The target is a Pseudomonas protein of the nucleotidyl transferase AbiEii/AbiGii toxin family.

Target sequence: MKRIGDNLICTGANEEIVQALVANNVEFAVVGGLAVAWYCPEREADDMDILINPTPENSERVFHALSGLNIMGINPDSLSKEGVQIQLKHYHYADIITPPKGGPTFDEIISDSIEGNLFNKPIRIPSIAKLIVLKEHTIATAQCSKHLKDIELLRHAV

Starting binder sequence: GKRFILVIVFIGKSDEGYELSILPQLVLITSDEEEAKEYKEYEEEEVKKYEPYYDAIEVLLYEV

Predicted structure:
Amino acid sequence: MKRIGDNLICTGANEEIVQALVANNVEFAVVGGLAVAWYCPEREADDMDILINPTPENSERVFHALSGLNIMGINPDSLSKEGVQIQLKHYHYADIITPPKGGPTFDEIISDSIEGNLFNKPIRIPSIAKLIVLKEHTIATAQCSKHLKDIELLRHAV
Amino acid sequence: GKRFILVIVFIGKSDEGYELSILPQLVLITSDEEEAKEYKEYEEEEVKKYEPYYDAIEVLLYEV
């Protein structure tokens, strides 16, 4: 099982997030720049993006995981819908998100995912194709050149 | 007796397709006013490195 996280510039506190999510049986995947770095080792990542399956049961599990870390200000149902983000860039260097509105569902994103190793925990990483779909959806809404560069990297990794 | 509550509020930048994130973080509850003031000064300096990631960061001290 290949290890990821070596390209993560800011580490330490984000390990607590992953440990808590795993300990609470949260259904999640690693996405964003850190997932790109799995396929394209030259890509550094400043933080990690965690994609959550937006069900009421899974949202409650995230709530318990974050409460155990004294991360307050969310409700048990906060992540039970698409288009939600919880920005934990302070101290944890992480964002916790649900699938974007109008984009692919969680099940579609992880349908052909692979297993990786992050902080000695098994995690899911979407396929190159699914990461491109996510980036394309963001470009259509945000016009960000960073995502175009990531798509180019992923296409060359095929 | 009096209690002091130190909270940091992170007001996130809105990404297209996502709701605005506003996340309060409880730092400290204490009866020691000088401890509360010392922590407030420390946190005000520490959060400066996170300012590029947020629309606003507020370090708030309450007496209750």

All structures and binding effects described here are predicted by computer, and none has been measured.

The first mutant combines I11K, in the binder's first strand, with S31D, in a loop. The starting design has no reliable placement on the target, so neither old residue has a known partner. Predicted affinity turns out higher, and both replacements stay. The binder now settles into a pose, yet neither Lys11 nor Asp31 keeps a contact with the target, so any help is presumably indirect.

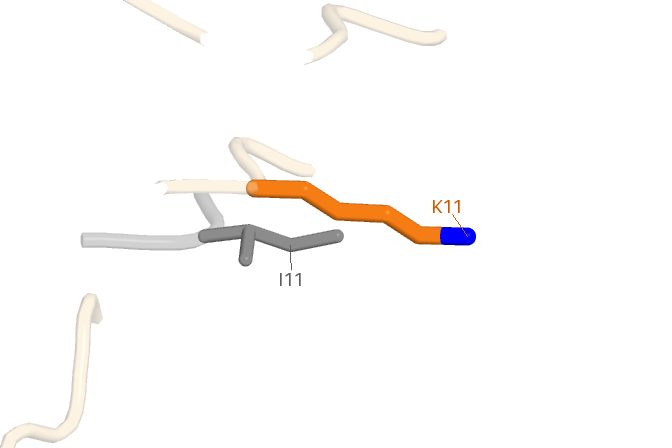
I11K, with no target residue near enough to draw; the close-ups show old side chains in gray, new ones in orange and target residues in blue. The close-ups each come from a single predicted structure, whose polar contacts are dashed; only those that persist from model to model count as bonds in the text.

Next come S21H and P24D in the second strand, with E44K in the helix. Ser21 makes backbone hydrogen bonds with the target's Gln85 and Gln87, Pro24 grazes its Met72, and Glu44 has no lasting contact. The computed affinity improves, and all three carry forward. His21 keeps the backbone bonds and rests against the target's Ile86, Asp24 hydrogen-bonds to its His90, and Lys44 stays out of the interface. The binder's second strand pairs with a target strand as in a beta sheet, so removing a proline, which cannot donate a backbone hydrogen bond, may help.

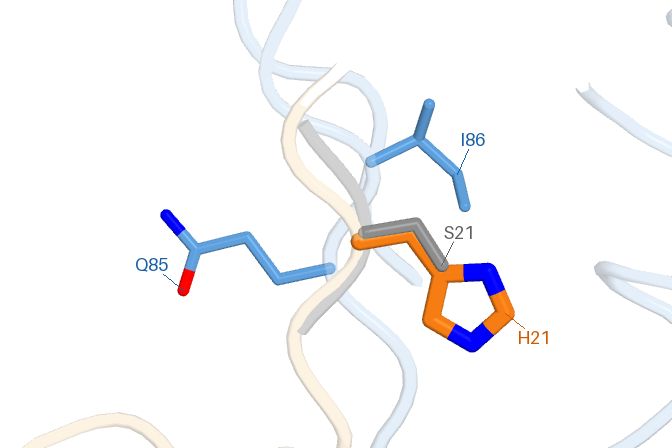
S21H beside the target's Gln85 and Ile86.

E19F arrives with L60M. Glu19, in the second strand, forms a salt bridge with the target's Lys81 and backbone bonds with its Gly83 and Gln85. Leu60, in the third strand, brushes the target's Gly73. The pair sharply weakens predicted binding, leaving no dependable pose. Phenylalanine cannot pair with lysine's positive charge as glutamate does, which makes E19F the likelier cause.

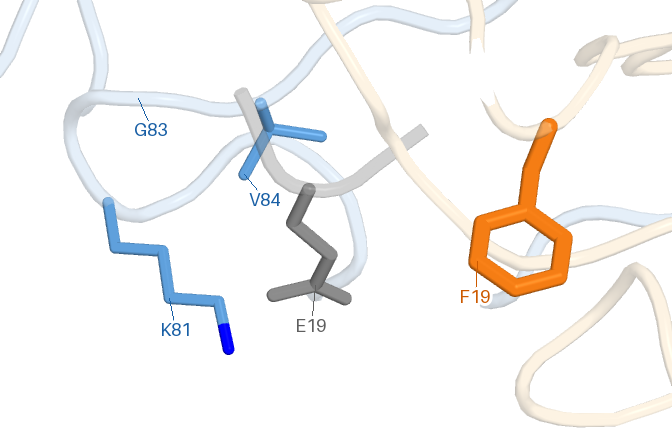
E19F laid onto the earlier pose, near the target's Lys81, Gly83 and Val84.

L20Y and D24A both alter the second strand, where Leu20 lies against the target's Gln85 and Asp24 bonds to its His90. This mutant is expected to bind far worse than the best design so far. The pose shifts: Tyr20 hardly reaches Gln85, Ala24 makes a backbone bond with the target's Met72, and the binder's His21 loses its backbone bond to Gln85. The larger ring at position 20 may unsettle the strand pairing.

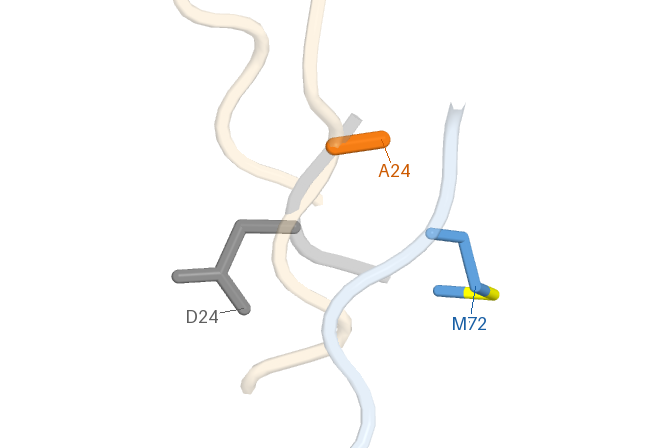
D24A near the target's Met72, with the old binder laid onto the new pose.

E19D shortens the acid that meets the target's Lys81, while L23T replaces a second-strand leucine nestled among the target's Gly73, Ile74, Ile86 and Leu88. With both in place, modelled affinity holds steady, and neither is kept. The backbone bonds survive at both positions. Asp19 finds a different salt bridge, to the target's Lys101, and Thr23 trades hydrophobic packing for a hydrogen bond to the backbone of its Gln87. These new polar contacts may make up for what is lost.

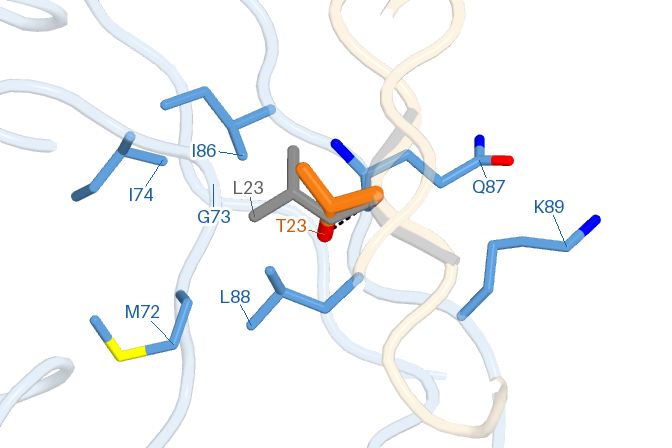
L23T among the target's Met72, Gly73, Ile74 and Ile86 through Lys89.

The next mutant pairs L20N with H21I. Leu20 leans on the target's Gln85, and His21 touches its Ile86 while bonding to the backbone on either side. The prediction is a large drop in affinity. Asn20 hydrogen-bonds to Gln85 and Ile21 packs against the target's Ile74, Ser78, Val84 and Ile86, but the pose moves and position 21 loses its backbone bond to Gln87. The extra side-chain contacts apparently cannot make up for disturbed strand pairing.

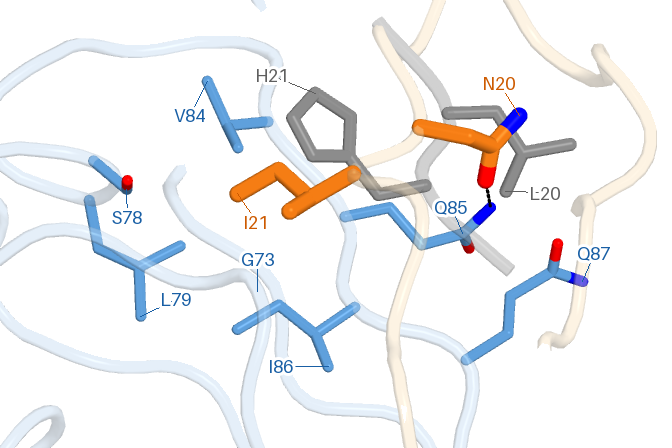
H21I and L20N with the target's Gly73, Ser78, Leu79 and Val84 through Gln87.

V7T, S14A and L60A go in together. In the first strand, Val7 rests on the target's Met72 and Ser14 skims its Gln85, while Leu60 lightly touches its Gly73. Predicted affinity comes out lower. Thr7 still meets Met72, neither alanine holds a contact, and the binder's Tyr18 comes off Gln85. Several small losses may add up.

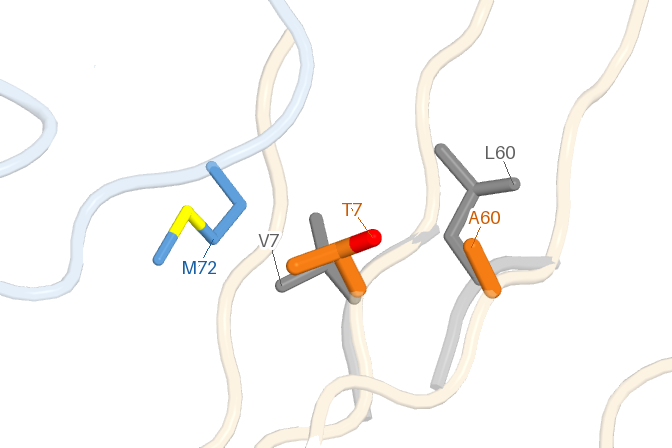
V7T and L60A near the target's Met72, with the old binder laid onto the new pose.

Another mutant carries E16D, E19N and L23Y. Glu16 sits in a loop against the target's Thr138, Glu19 pairs with its Lys81, and Leu23 fills the hydrophobic patch by its Ile86 and Leu88. Computed affinity declines steeply, and no convincing pose remains. Asparagine has roughly the shape of the tolerated aspartate but lacks its charge, and tyrosine may be too big for the patch. The shorter Asp16 could also contribute.

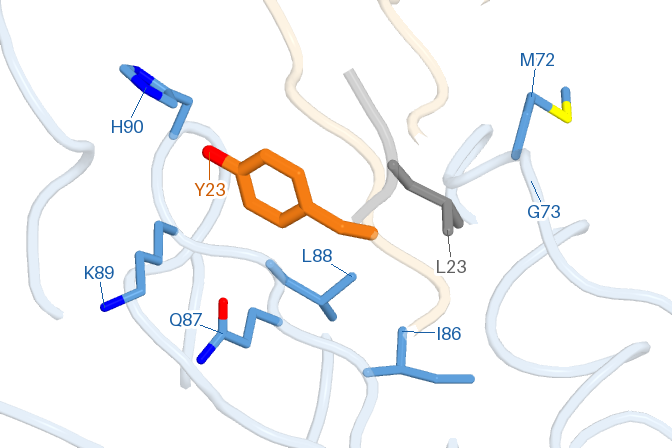
L23Y with the target's Met72, Gly73 and Ile86 through His90.

V9I and L26I are both conservative replacements. Val9, in the first strand, covers the target's Gly73, and Leu26, in the second, touches its His90. Together they strengthen predicted binding and join the best design so far. Ile9 stays on Gly73, Ile26 has no persistent contact, and the binder's Gln25 gains a hydrogen bond to the backbone of the target's Met72. Glycine leaves room for a neighbor's side chain, which the larger isoleucine may fill better, though the new bond could matter as much.

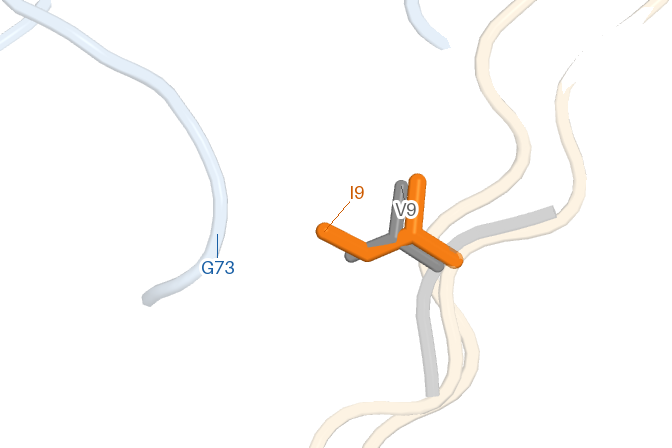
V9I beside the target's Gly73.

E16S comes with L23F. Glu16 now lies against the target's Thr138 and Ala142, and Leu23 against its Gly73, Ile86 and Leu88. The mutant is predicted to bind much worse, with no trustworthy pose. Phenylalanine is hydrophobic like leucine, but its rigid ring may crowd the paired strands. Serine may also be too short to reach the target's helix.

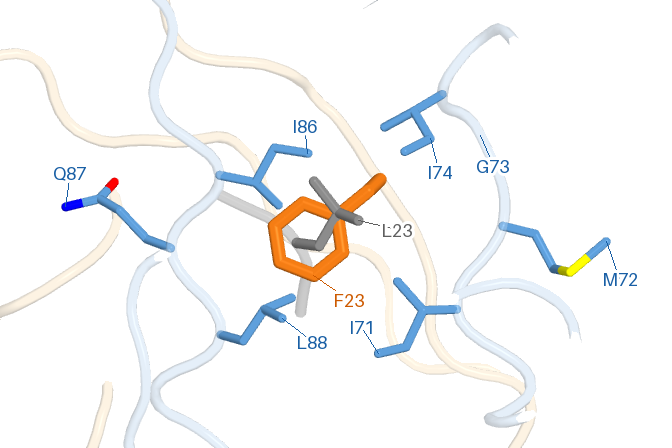
L23F among the target's Ile71 through Ile74 and Ile86 through Leu88.

E16R and E19R reverse the charges of the glutamates by the target's Thr138 and Lys81, respectively. Should the binder carry both, its affinity is expected to fall a long way. The model again finds no settled pose. Repulsion is a plausible reason, since an arginine at position 19 would face lysines that previously offered salt bridges.

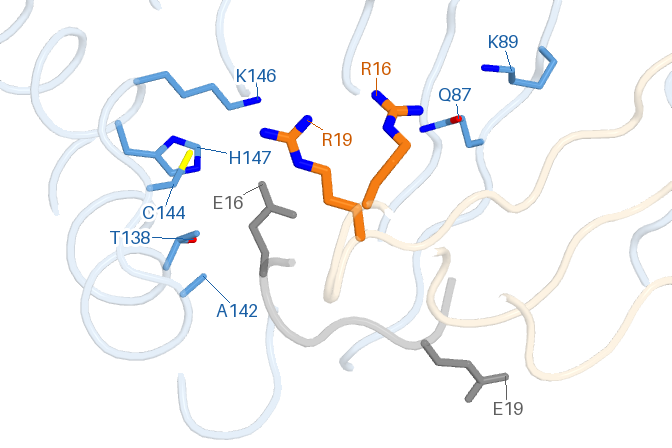
E16R and E19R laid onto the earlier pose, with the target's Gln87, Lys89, Thr138, Ala142, Cys144, Lys146 and His147.

V7G and Y62V shrink side chains in the first and third strands, both of which rest on the target's Met72. The modelled affinity is about level, and the mutant is set aside. Gly7 is left with a glancing contact, while Val62 still packs on Met72. This patch seems forgiving about size. Glycine's tolerance here also suggests that the earlier decline with V7T was not simply a matter of losing valine.

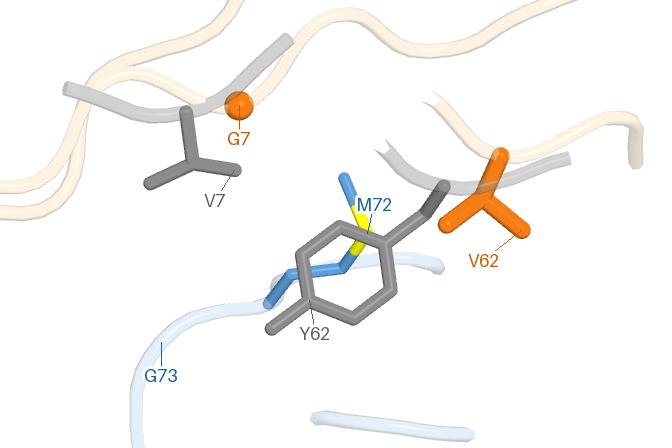
Y62V and V7G near the target's Met72 and Gly73.

L20I, V27L and Y62K follow. Leu20 contacts the target's Gln85, Tyr62 contacts its Met72, and Val27, in the second strand, has no regular partner. Predicted affinity turns out far lower. Ile20 packs on the target's Gln87 instead, Leu27 grazes its Tyr91, and Lys62 remains on Met72. Isoleucine branches closer to the backbone than leucine and may fit poorly, or a charge may be unwelcome beside methionine.

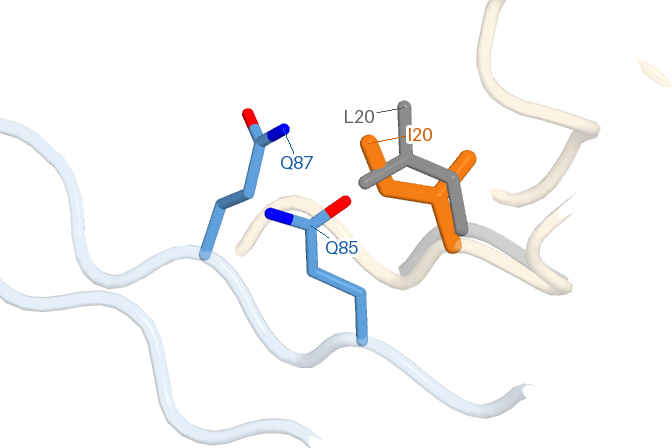
L20I beside the target's Gln85 and Gln87.

H21L and Q25H return to the second strand. His21 bonds to the backbone of the target's Gln85 and Gln87, and Gln25 to that of its Asn70 and Met72. The computed affinity holds steady, so the best design so far stands. Leu21 preserves the pairing and touches the target's Ile86, while His25 keeps the Met72 bond and packs against Ile71. Both positions appear to allow some variety if the strands stay paired.

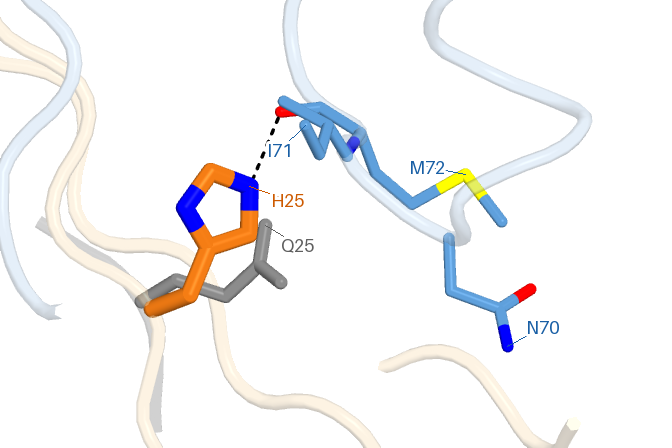
Q25H with the target's Asn70, Ile71 and Met72.

E19M and L23A replace the binder's partner for the target's Lys81 and its leucine against Ile86 and Leu88. The effect is to weaken predicted binding greatly, and the pose becomes uncertain. Methionine offers glutamate's length without its charge. Alanine probably leaves a gap, and it lacks the hydroxyl that let threonine make a substitute bond.

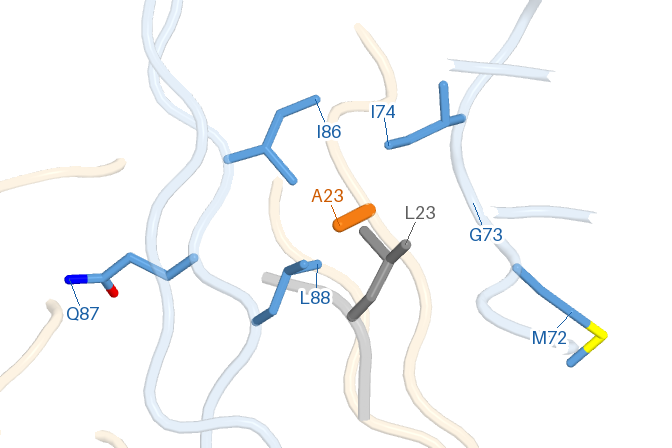
L23A among the target's Met72 through Ile74 and Ile86 through Leu88.

E19S is tried with V27Y, changing the glutamate at the target's Lys81 and a valine with no stable contact. This mutant is modelled as binding far worse, and it cannot be placed reliably. Since Val27 has no contact to lose, suspicion falls on the missing negative charge, although the bulky tyrosine may add trouble of its own.

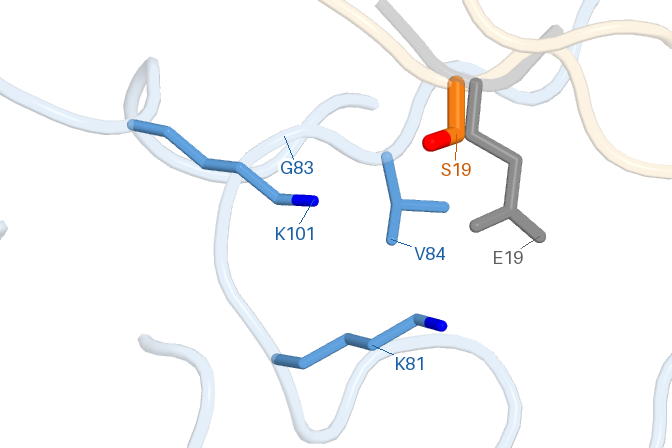
E19S near the target's Lys81, Gly83, Val84 and Lys101.

D15E lengthens a loop residue that just reaches the target's Ala142, and V27D puts an acid in place of that same valine. With these, affinity is expected to rise, and both are adopted. Glu15 still only brushes Ala142, Asp27 has no consistent contact, and the binder's Asp24 loses its bond to the target's His90. The contacts do not explain the gain, though added negative charge might suit the nearby lysines.

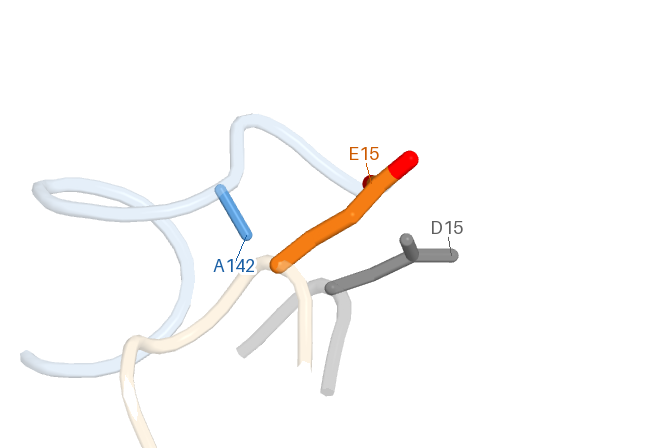
D15E beside the target's Ala142.

Y18I is paired with Y62E. Tyr18, in the second strand, spreads across the target's Gly83, Val84, Gln85 and Pro100, while Tyr62 sits on its Met72. The forecast is much weaker binding. Ile18 makes only faint contact with Gly83 and Gln85, and Glu62 scarcely touches Met72. Isoleucine probably cannot cover the surface that the flat ring did, and a charged glutamate is a poor match for methionine.

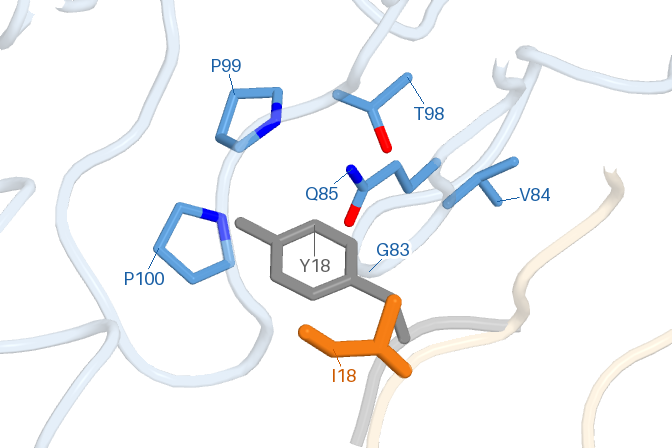
Y18I with the target's Gly83 through Gln85 and Thr98 through Pro100.

The best design overall is therefore the mutant that added D15E and V27D to I11K, S31D, S21H, P24D, E44K, V9I and L26I. It has a confidently modelled interface and is predicted to bind far better than the start.

Final binder sequence: GKRFILVIIFKGKSEEGYELHILDQIDLITDDEEEAKEYKEYEKEEVKKYEPYYDAIEVLLYEV

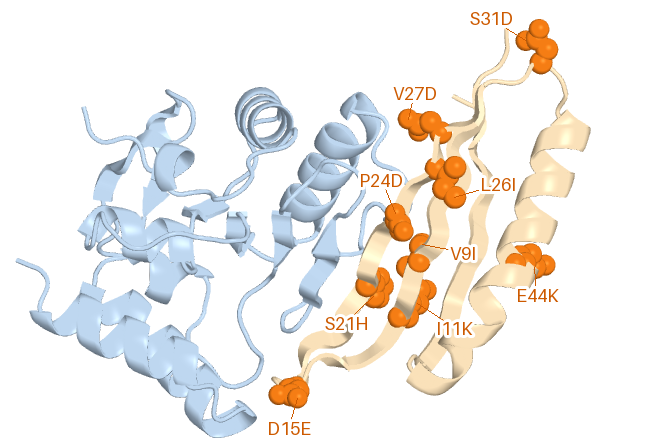
The final complex, with the target pale blue, the binder pale orange and side chains that differ from the start as orange spheres.

For this target, the predictions favor a binder strand whose positions 19, 21 and 23 pair with the target's backbone from Gly83 to Lys89. Because replacements always came in groups, the side-chain preferences are inferences. The clearest is an acid at position 19, within reach of the target's Lys81 or Lys101: every mutant without one lost its pose. The predictions also favor tyrosine at 18, leucine at 20, and leucine at 23, where threonine is tolerated but aromatic rings and alanine appear only in mutants that fared badly. Glutamate at 16 is worth keeping, though it was never changed without another likely culprit.

Alongside that strand, the modelled interface uses hydrophobic residues at binder positions 5, 7, 9, 62 and 64 to cover the target's Asn70, Met72 and Gly73, and a hydrogen-bond donor at 25 to reach the backbone there. Size seems flexible at 7 and 62, but charge at 62 is best avoided. Above all, the predictions favor keeping the strands paired, even over gaining new side-chain contacts.